Side-chain preferences of a minibinder against an archaeal HIT domain protein

A phenylalanine sits at the centre of the site examined on this archaeal HIT domain-containing protein, on a strand flanked by a charged loop and a largely polar helix. Variants of a 64-residue minibinder were ranked against this surface, each being compared with the working design, the best up to that point. Nothing was measured experimentally; all structures and binding effects were computational predictions.

Target sequence: MSSNTVFEKIINREIPGFFLFENKDCIAILDVFPLRDGHTLVIPTKPHTHIQDMTSNELKELMIGVKQAQEMLGQYFDTEDFTVAIHDGPLAGQEIPHVHIHVIPRQQGDGGGSLPLMWPNRERFTSPPLKSLEALHESLTKT

Starting binder sequence: MEEIDFRKRKAYKFIMRYVREYVEEGEPRIYYLNETVNGIKYHVEVKAERKNGKVYLKAWQKEL

Initially, the binder's first strand paired with the backbone of target Leu20 and Glu22, on either side of that phenylalanine, Phe21. The binder's first helix lay against the target helix bearing Gln68, Glu71 and Met72.

The predicted effect of E27I/Y32L was to reduce binding greatly, and the mutant was discarded. In the binder's loop, Glu27 had formed a salt bridge with target Lys24, while Tyr32 on its strand had hydrogen-bonded to target Arg13 and Glu22. Aliphatic side chains can supply neither interaction, but the mutant could not be placed reliably, and the two effects were not separated.

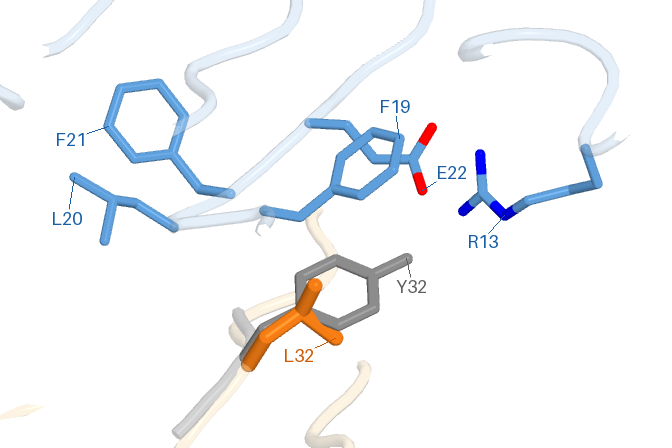
Y32L, laid onto the earlier pose near target Arg13, Phe19 and Glu22, with the old side chain gray, the new one orange and target residues blue. Here and below, any dashes link polar atoms that lie close in one sampled model; some don't hold up in repeat predictions, and the text doesn't count them.

According to the model, Y18L/E24K probably enhanced recognition of the target, and it became the working design. On the binder helix, Leu18 preserved the tyrosine's packing against target Glu71 and Met72, though not its hydrogen bond to the Glu71 backbone. In the loop, lysine turned a like-charge approach to target Glu61 into a salt bridge, despite the nearby target Lys60. Either replacement could have supplied the gain.

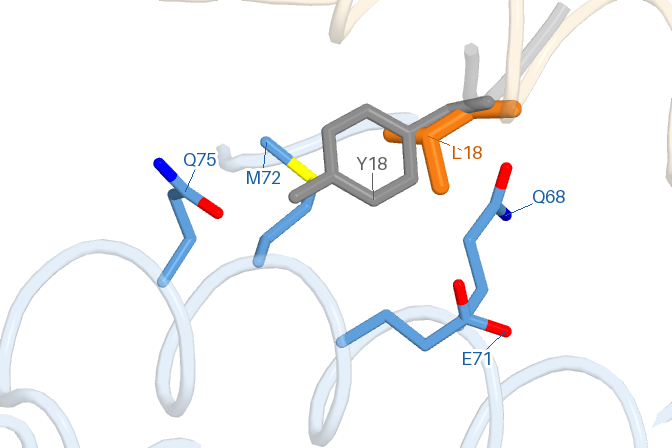
Y18L beside target Gln68, Glu71, Met72 and Gln75.

F14R was expected to leave the binder less tightly bound. Phe14, on the binder helix, had rested against target Met72 and Gln75. Arginine may have been a poor neighbour for methionine, although no dependable structure emerged to show it.

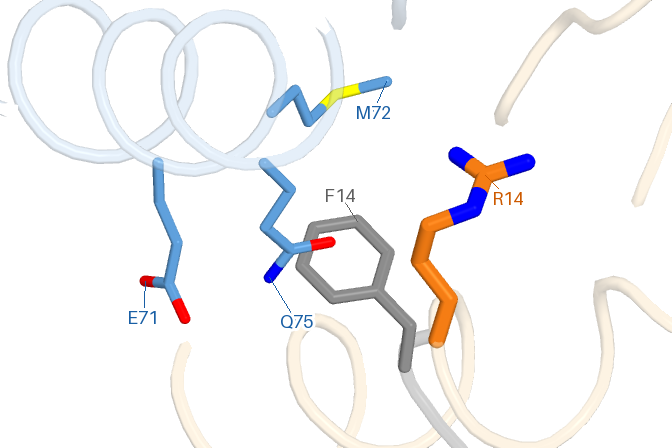
F14R near target Glu71, Met72 and Gln75.

Placed in the working design, Y22F seemed unfavorable to predicted binding. The ring on the binder helix still lay against target Ile64, Gln68 and Glu71, but the hydrogen bonds to Lys67 and Glu71 disappeared, suggesting that the hydroxyl mattered.

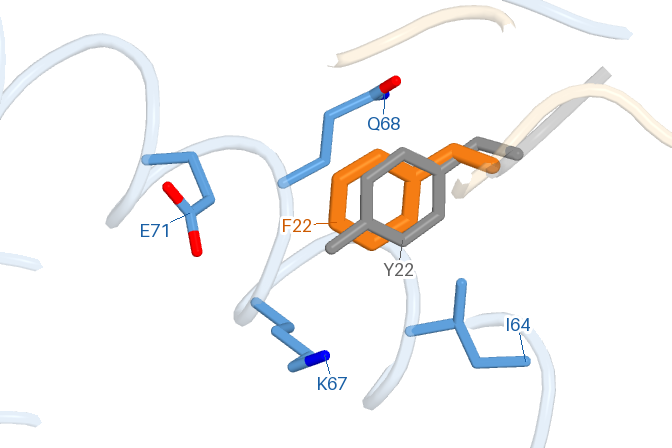
Y22F among target Ile64, Lys67, Gln68 and Glu71.

With K24S, the binder's modelled hold on the target loosened. Serine could not reproduce the loop's salt bridge to target Glu61, a plausible cause, though the mutant's placement was uncertain.

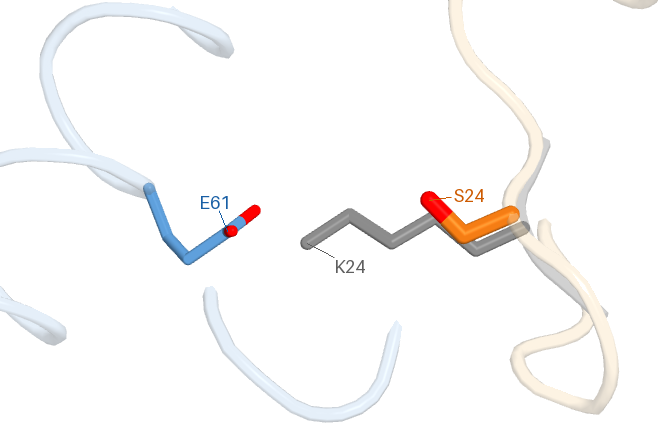
K24S opposite target Glu61.

I30T did essentially nothing to computed binding and was not retained. This binder strand position met target Glu22 through a hydrogen bond between backbones, which threonine, β-branched like isoleucine, preserved.

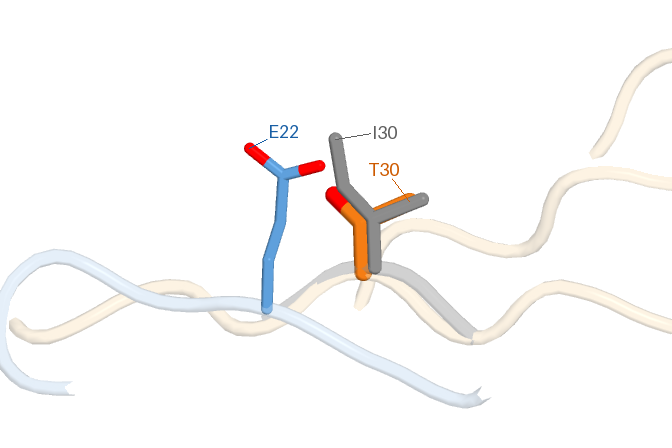
I30T alongside target Glu22.

The model indicated that E27Y probably impaired recognition severely. Binder Glu27 had lain against target Lys24 and paired with its charge. A bulky, neutral ring would forfeit that salt bridge, but no reliable arrangement of the complex was obtained.

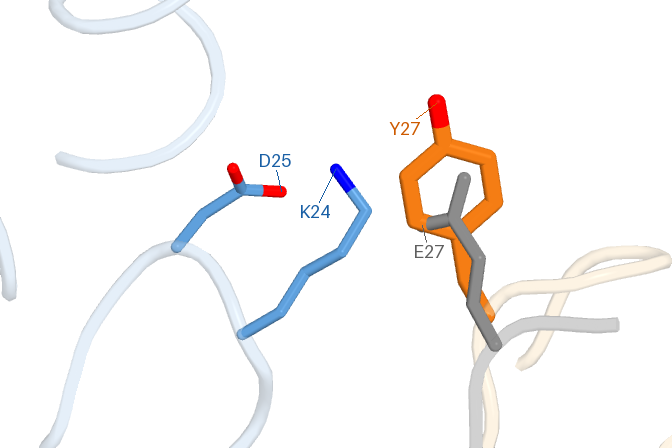
E27Y near target Lys24 and Asp25.

E27D probably left the binder more tightly bound, by the calculation, and was carried forward. Aspartate kept the salt bridge to target Lys24 and added packing and a hydrogen bond with target Asn23, while binder Arg29 gained contact with target Phe21. The shorter acid apparently fitted better, despite its proximity to target Asp25 and Glu61.

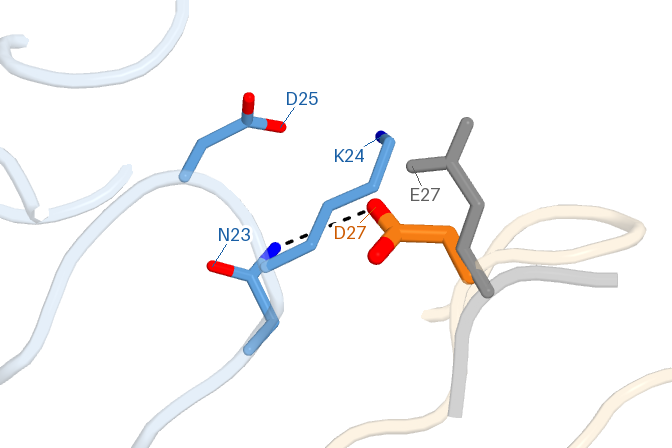
E27D beside target Asn23, Lys24 and Asp25.

F14L/R17N appeared detrimental to binding when modelled in the working design. On the binder helix, Leu14 reached target Gln75 but no longer Met72, and Asn17 lacked arginine's salt bridge to target Glu71. Either loss may have contributed.

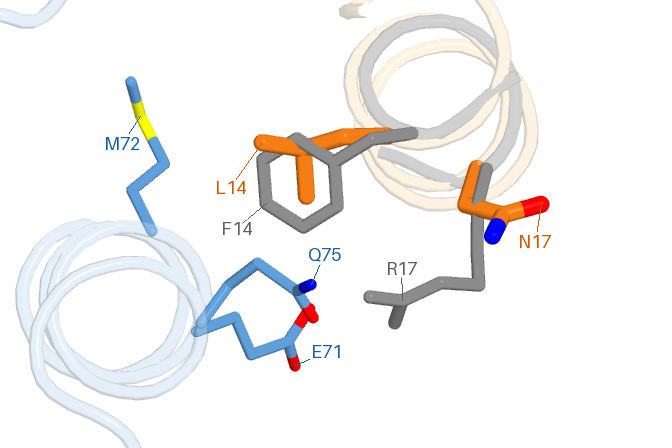
F14L/R17N facing target Glu71, Met72 and Gln75.

With I30E, the predicted grip on the target weakened. The backbone hydrogen bond survived, but the new carboxylate lay near that of target Glu22 and presumably repelled it. Neighbouring binder Arg29 also lost its contact with target Phe21 and its hydrogen bond to Gln68.

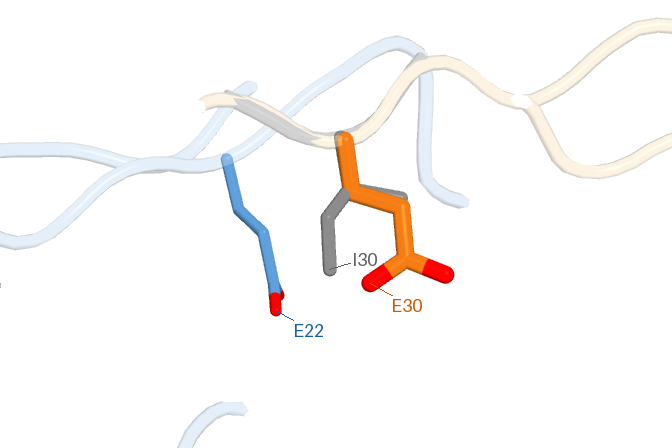
I30E next to target Glu22.

What R29I did to predicted binding was to improve it greatly, and this mutant became the working design. On the binder strand, arginine had stretched across target Phe21, Asn23 and Gln68, hydrogen-bonding to the last. Isoleucine touched only Phe21, and binder Asp27 gained a hydrogen bond to the backbone of target Lys24. A compact, strand-favoring hydrophobe probably suited the aromatic ring better than a flexible, charged chain.

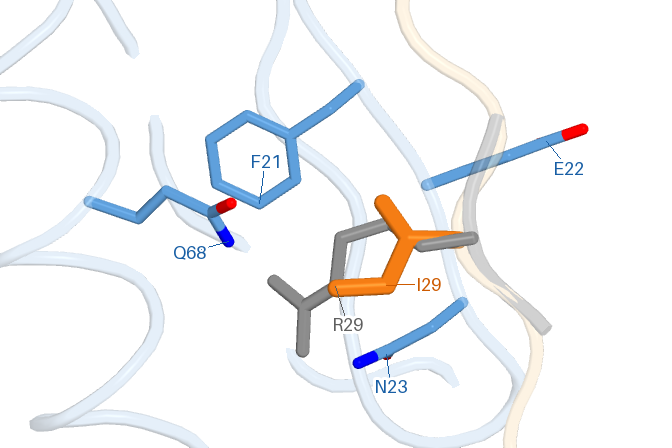
R29I with target Phe21, Glu22, Asn23 and Gln68.

In the model, F14S/R17N probably left recognition intact; it was not adopted. Binder Ser14 only grazed target Gln75, abandoning Met72, and Asn17 made no lasting contact. Binder Arg17 had itself been only marginally engaged in this background, but the contacts did not explain why the phenylalanine was dispensable.

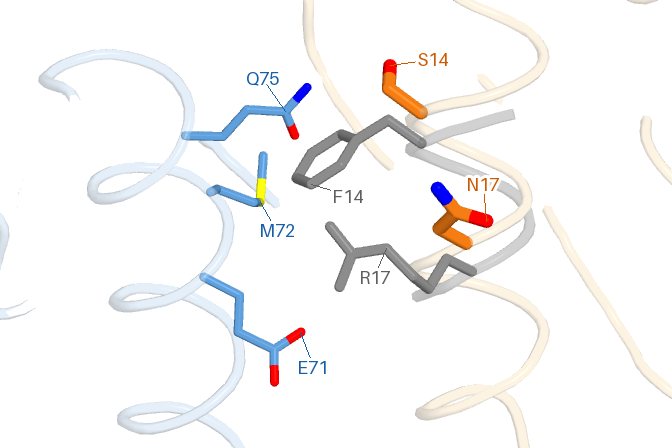
F14S/R17N near target Glu71, Met72 and Gln75.

Y31T was predicted to leave the binder far less tightly bound. From the binder strand, tyrosine had spanned target Phe21, Gln68 and Met72 and hydrogen-bonded to Gln68, whereas threonine reached only Met72. Binder Ile29 also lost its contact with target Phe21, and binder Asp27 its salt bridge to target Lys24, suggesting that the ring helped seat the whole segment.

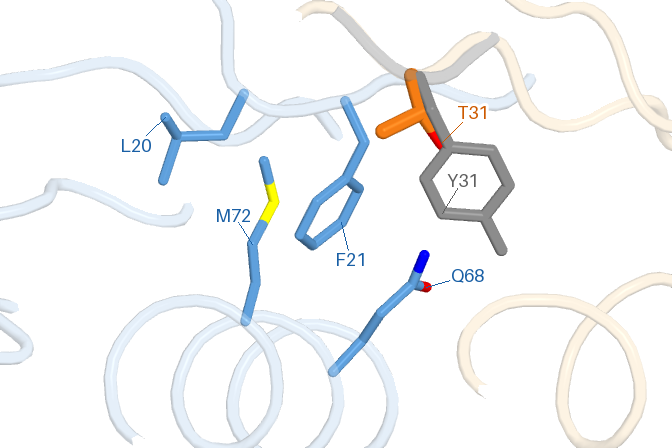
Y31T among target Leu20, Phe21, Gln68 and Met72.

Introduced into the working design, Y32V seemed to disfavor computed binding. Valine maintained the backbone pairing with target Leu20 and the contact with Phe19, but gave up the hydrogen bonds to Arg13 and Glu22 and the packing from Leu20 to Glu22. Strand pairing apparently could not compensate for the missing ring and hydroxyl.

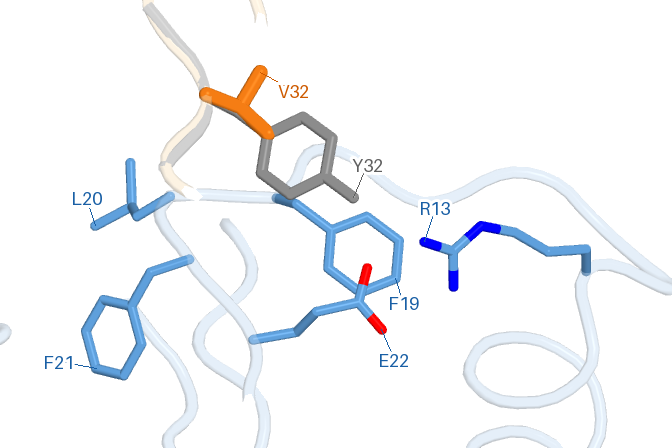
Y32V beside target Arg13 and Phe19 through Glu22.

With Y22H/Y32L, the modelled hold slackened sharply. Binder His22 still hydrogen-bonded to target Glu71 but lost the bond to Lys67 and the contact with Ile64. Binder Leu32, like valine, kept only target Phe19 and the backbone pairing. Weakening helix and strand contacts together may account for the size of the decline.

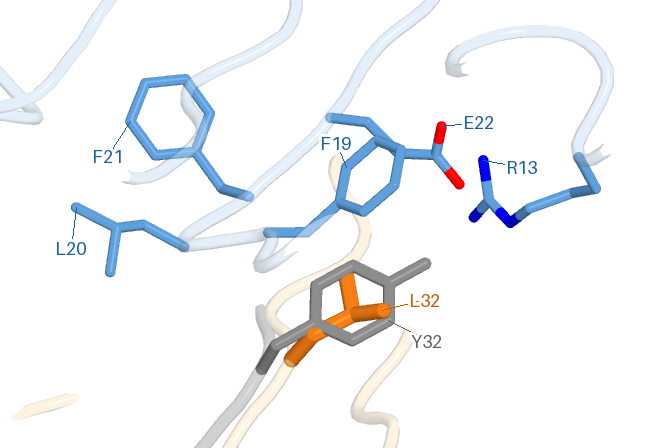
Y32L, from the double mutant, near target Arg13 and Phe19 through Glu22.

The computed effect of V19A was to improve binding, and it was kept. Neither residue at this binder helix position made steady contact with the target, so the interface offered no explanation; altered packing within the binder was one possibility.

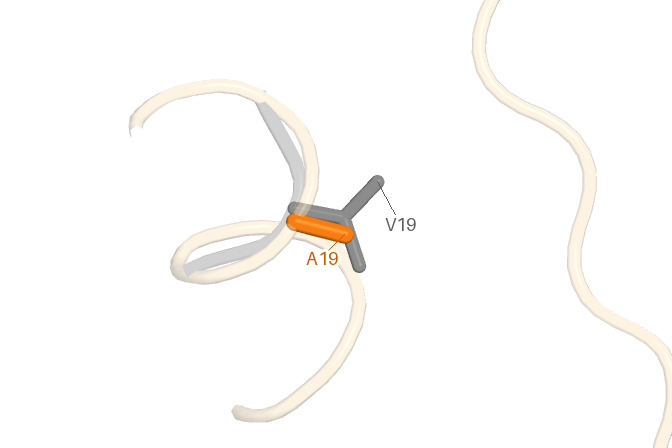
V19A in the binder, with no target residue close enough to be drawn.

Per the model, E21K probably left recognition unchanged, and it was not taken forward. On the binder helix, glutamate had paired with target Lys67 while lying near the like charge of Glu71. Lysine reversed those relationships, apparently an even exchange.

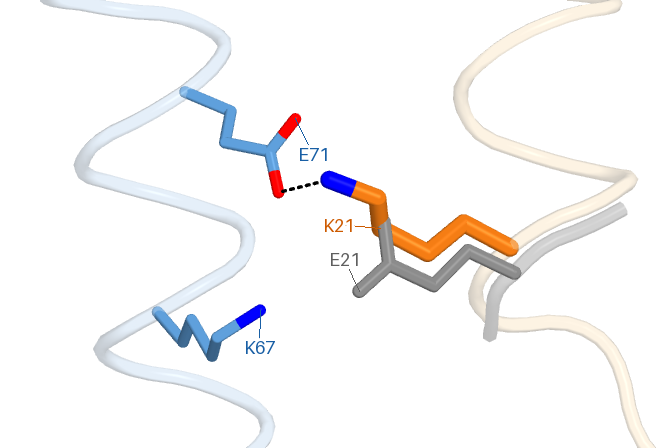
E21K facing target Lys67 and Glu71.

The best design overall carried Y18L/V19A/E24K/E27D/R29I. Its interface was confidently modelled, and its predicted binding was far better than that of the starting design.

Final binder sequence: MEEIDFRKRKAYKFIMRLAREYVKEGDPIIYYLNETVNGIKYHVEVKAERKNGKVYLKAWQKEL

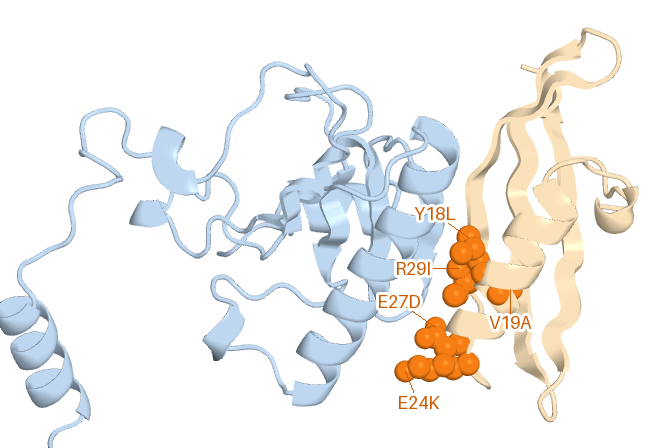
The final complex, with the target pale blue, the binder pale orange and side chains that differ from the start as orange spheres.

The predictions favored a binder strand paired with target Leu20 and Glu22 and carrying a compact hydrophobe at position 29 against target Phe21. They favored tyrosine at binder position 31, bridging the target's strand and helix, and at 32, reaching target Arg13 and Glu22. On the binder helix, Tyr22 was preferred, with its hydroxyl bonded to target Lys67 and Glu71, as was alanine at 19; leucine served at 18 but was never tested alone. The binder loop did best with lysine at 24, facing target Glu61, and a short acid at 27, beside target Asn23 and Lys24.

Binder position 21 accepted either charge, 30 tolerated threonine, and 14 and 17 gave mixed results. The predictions argued against arginine at 14, an aromatic ring at 27, an acid at 30, and trimming any of the tyrosines at 22, 31 and 32.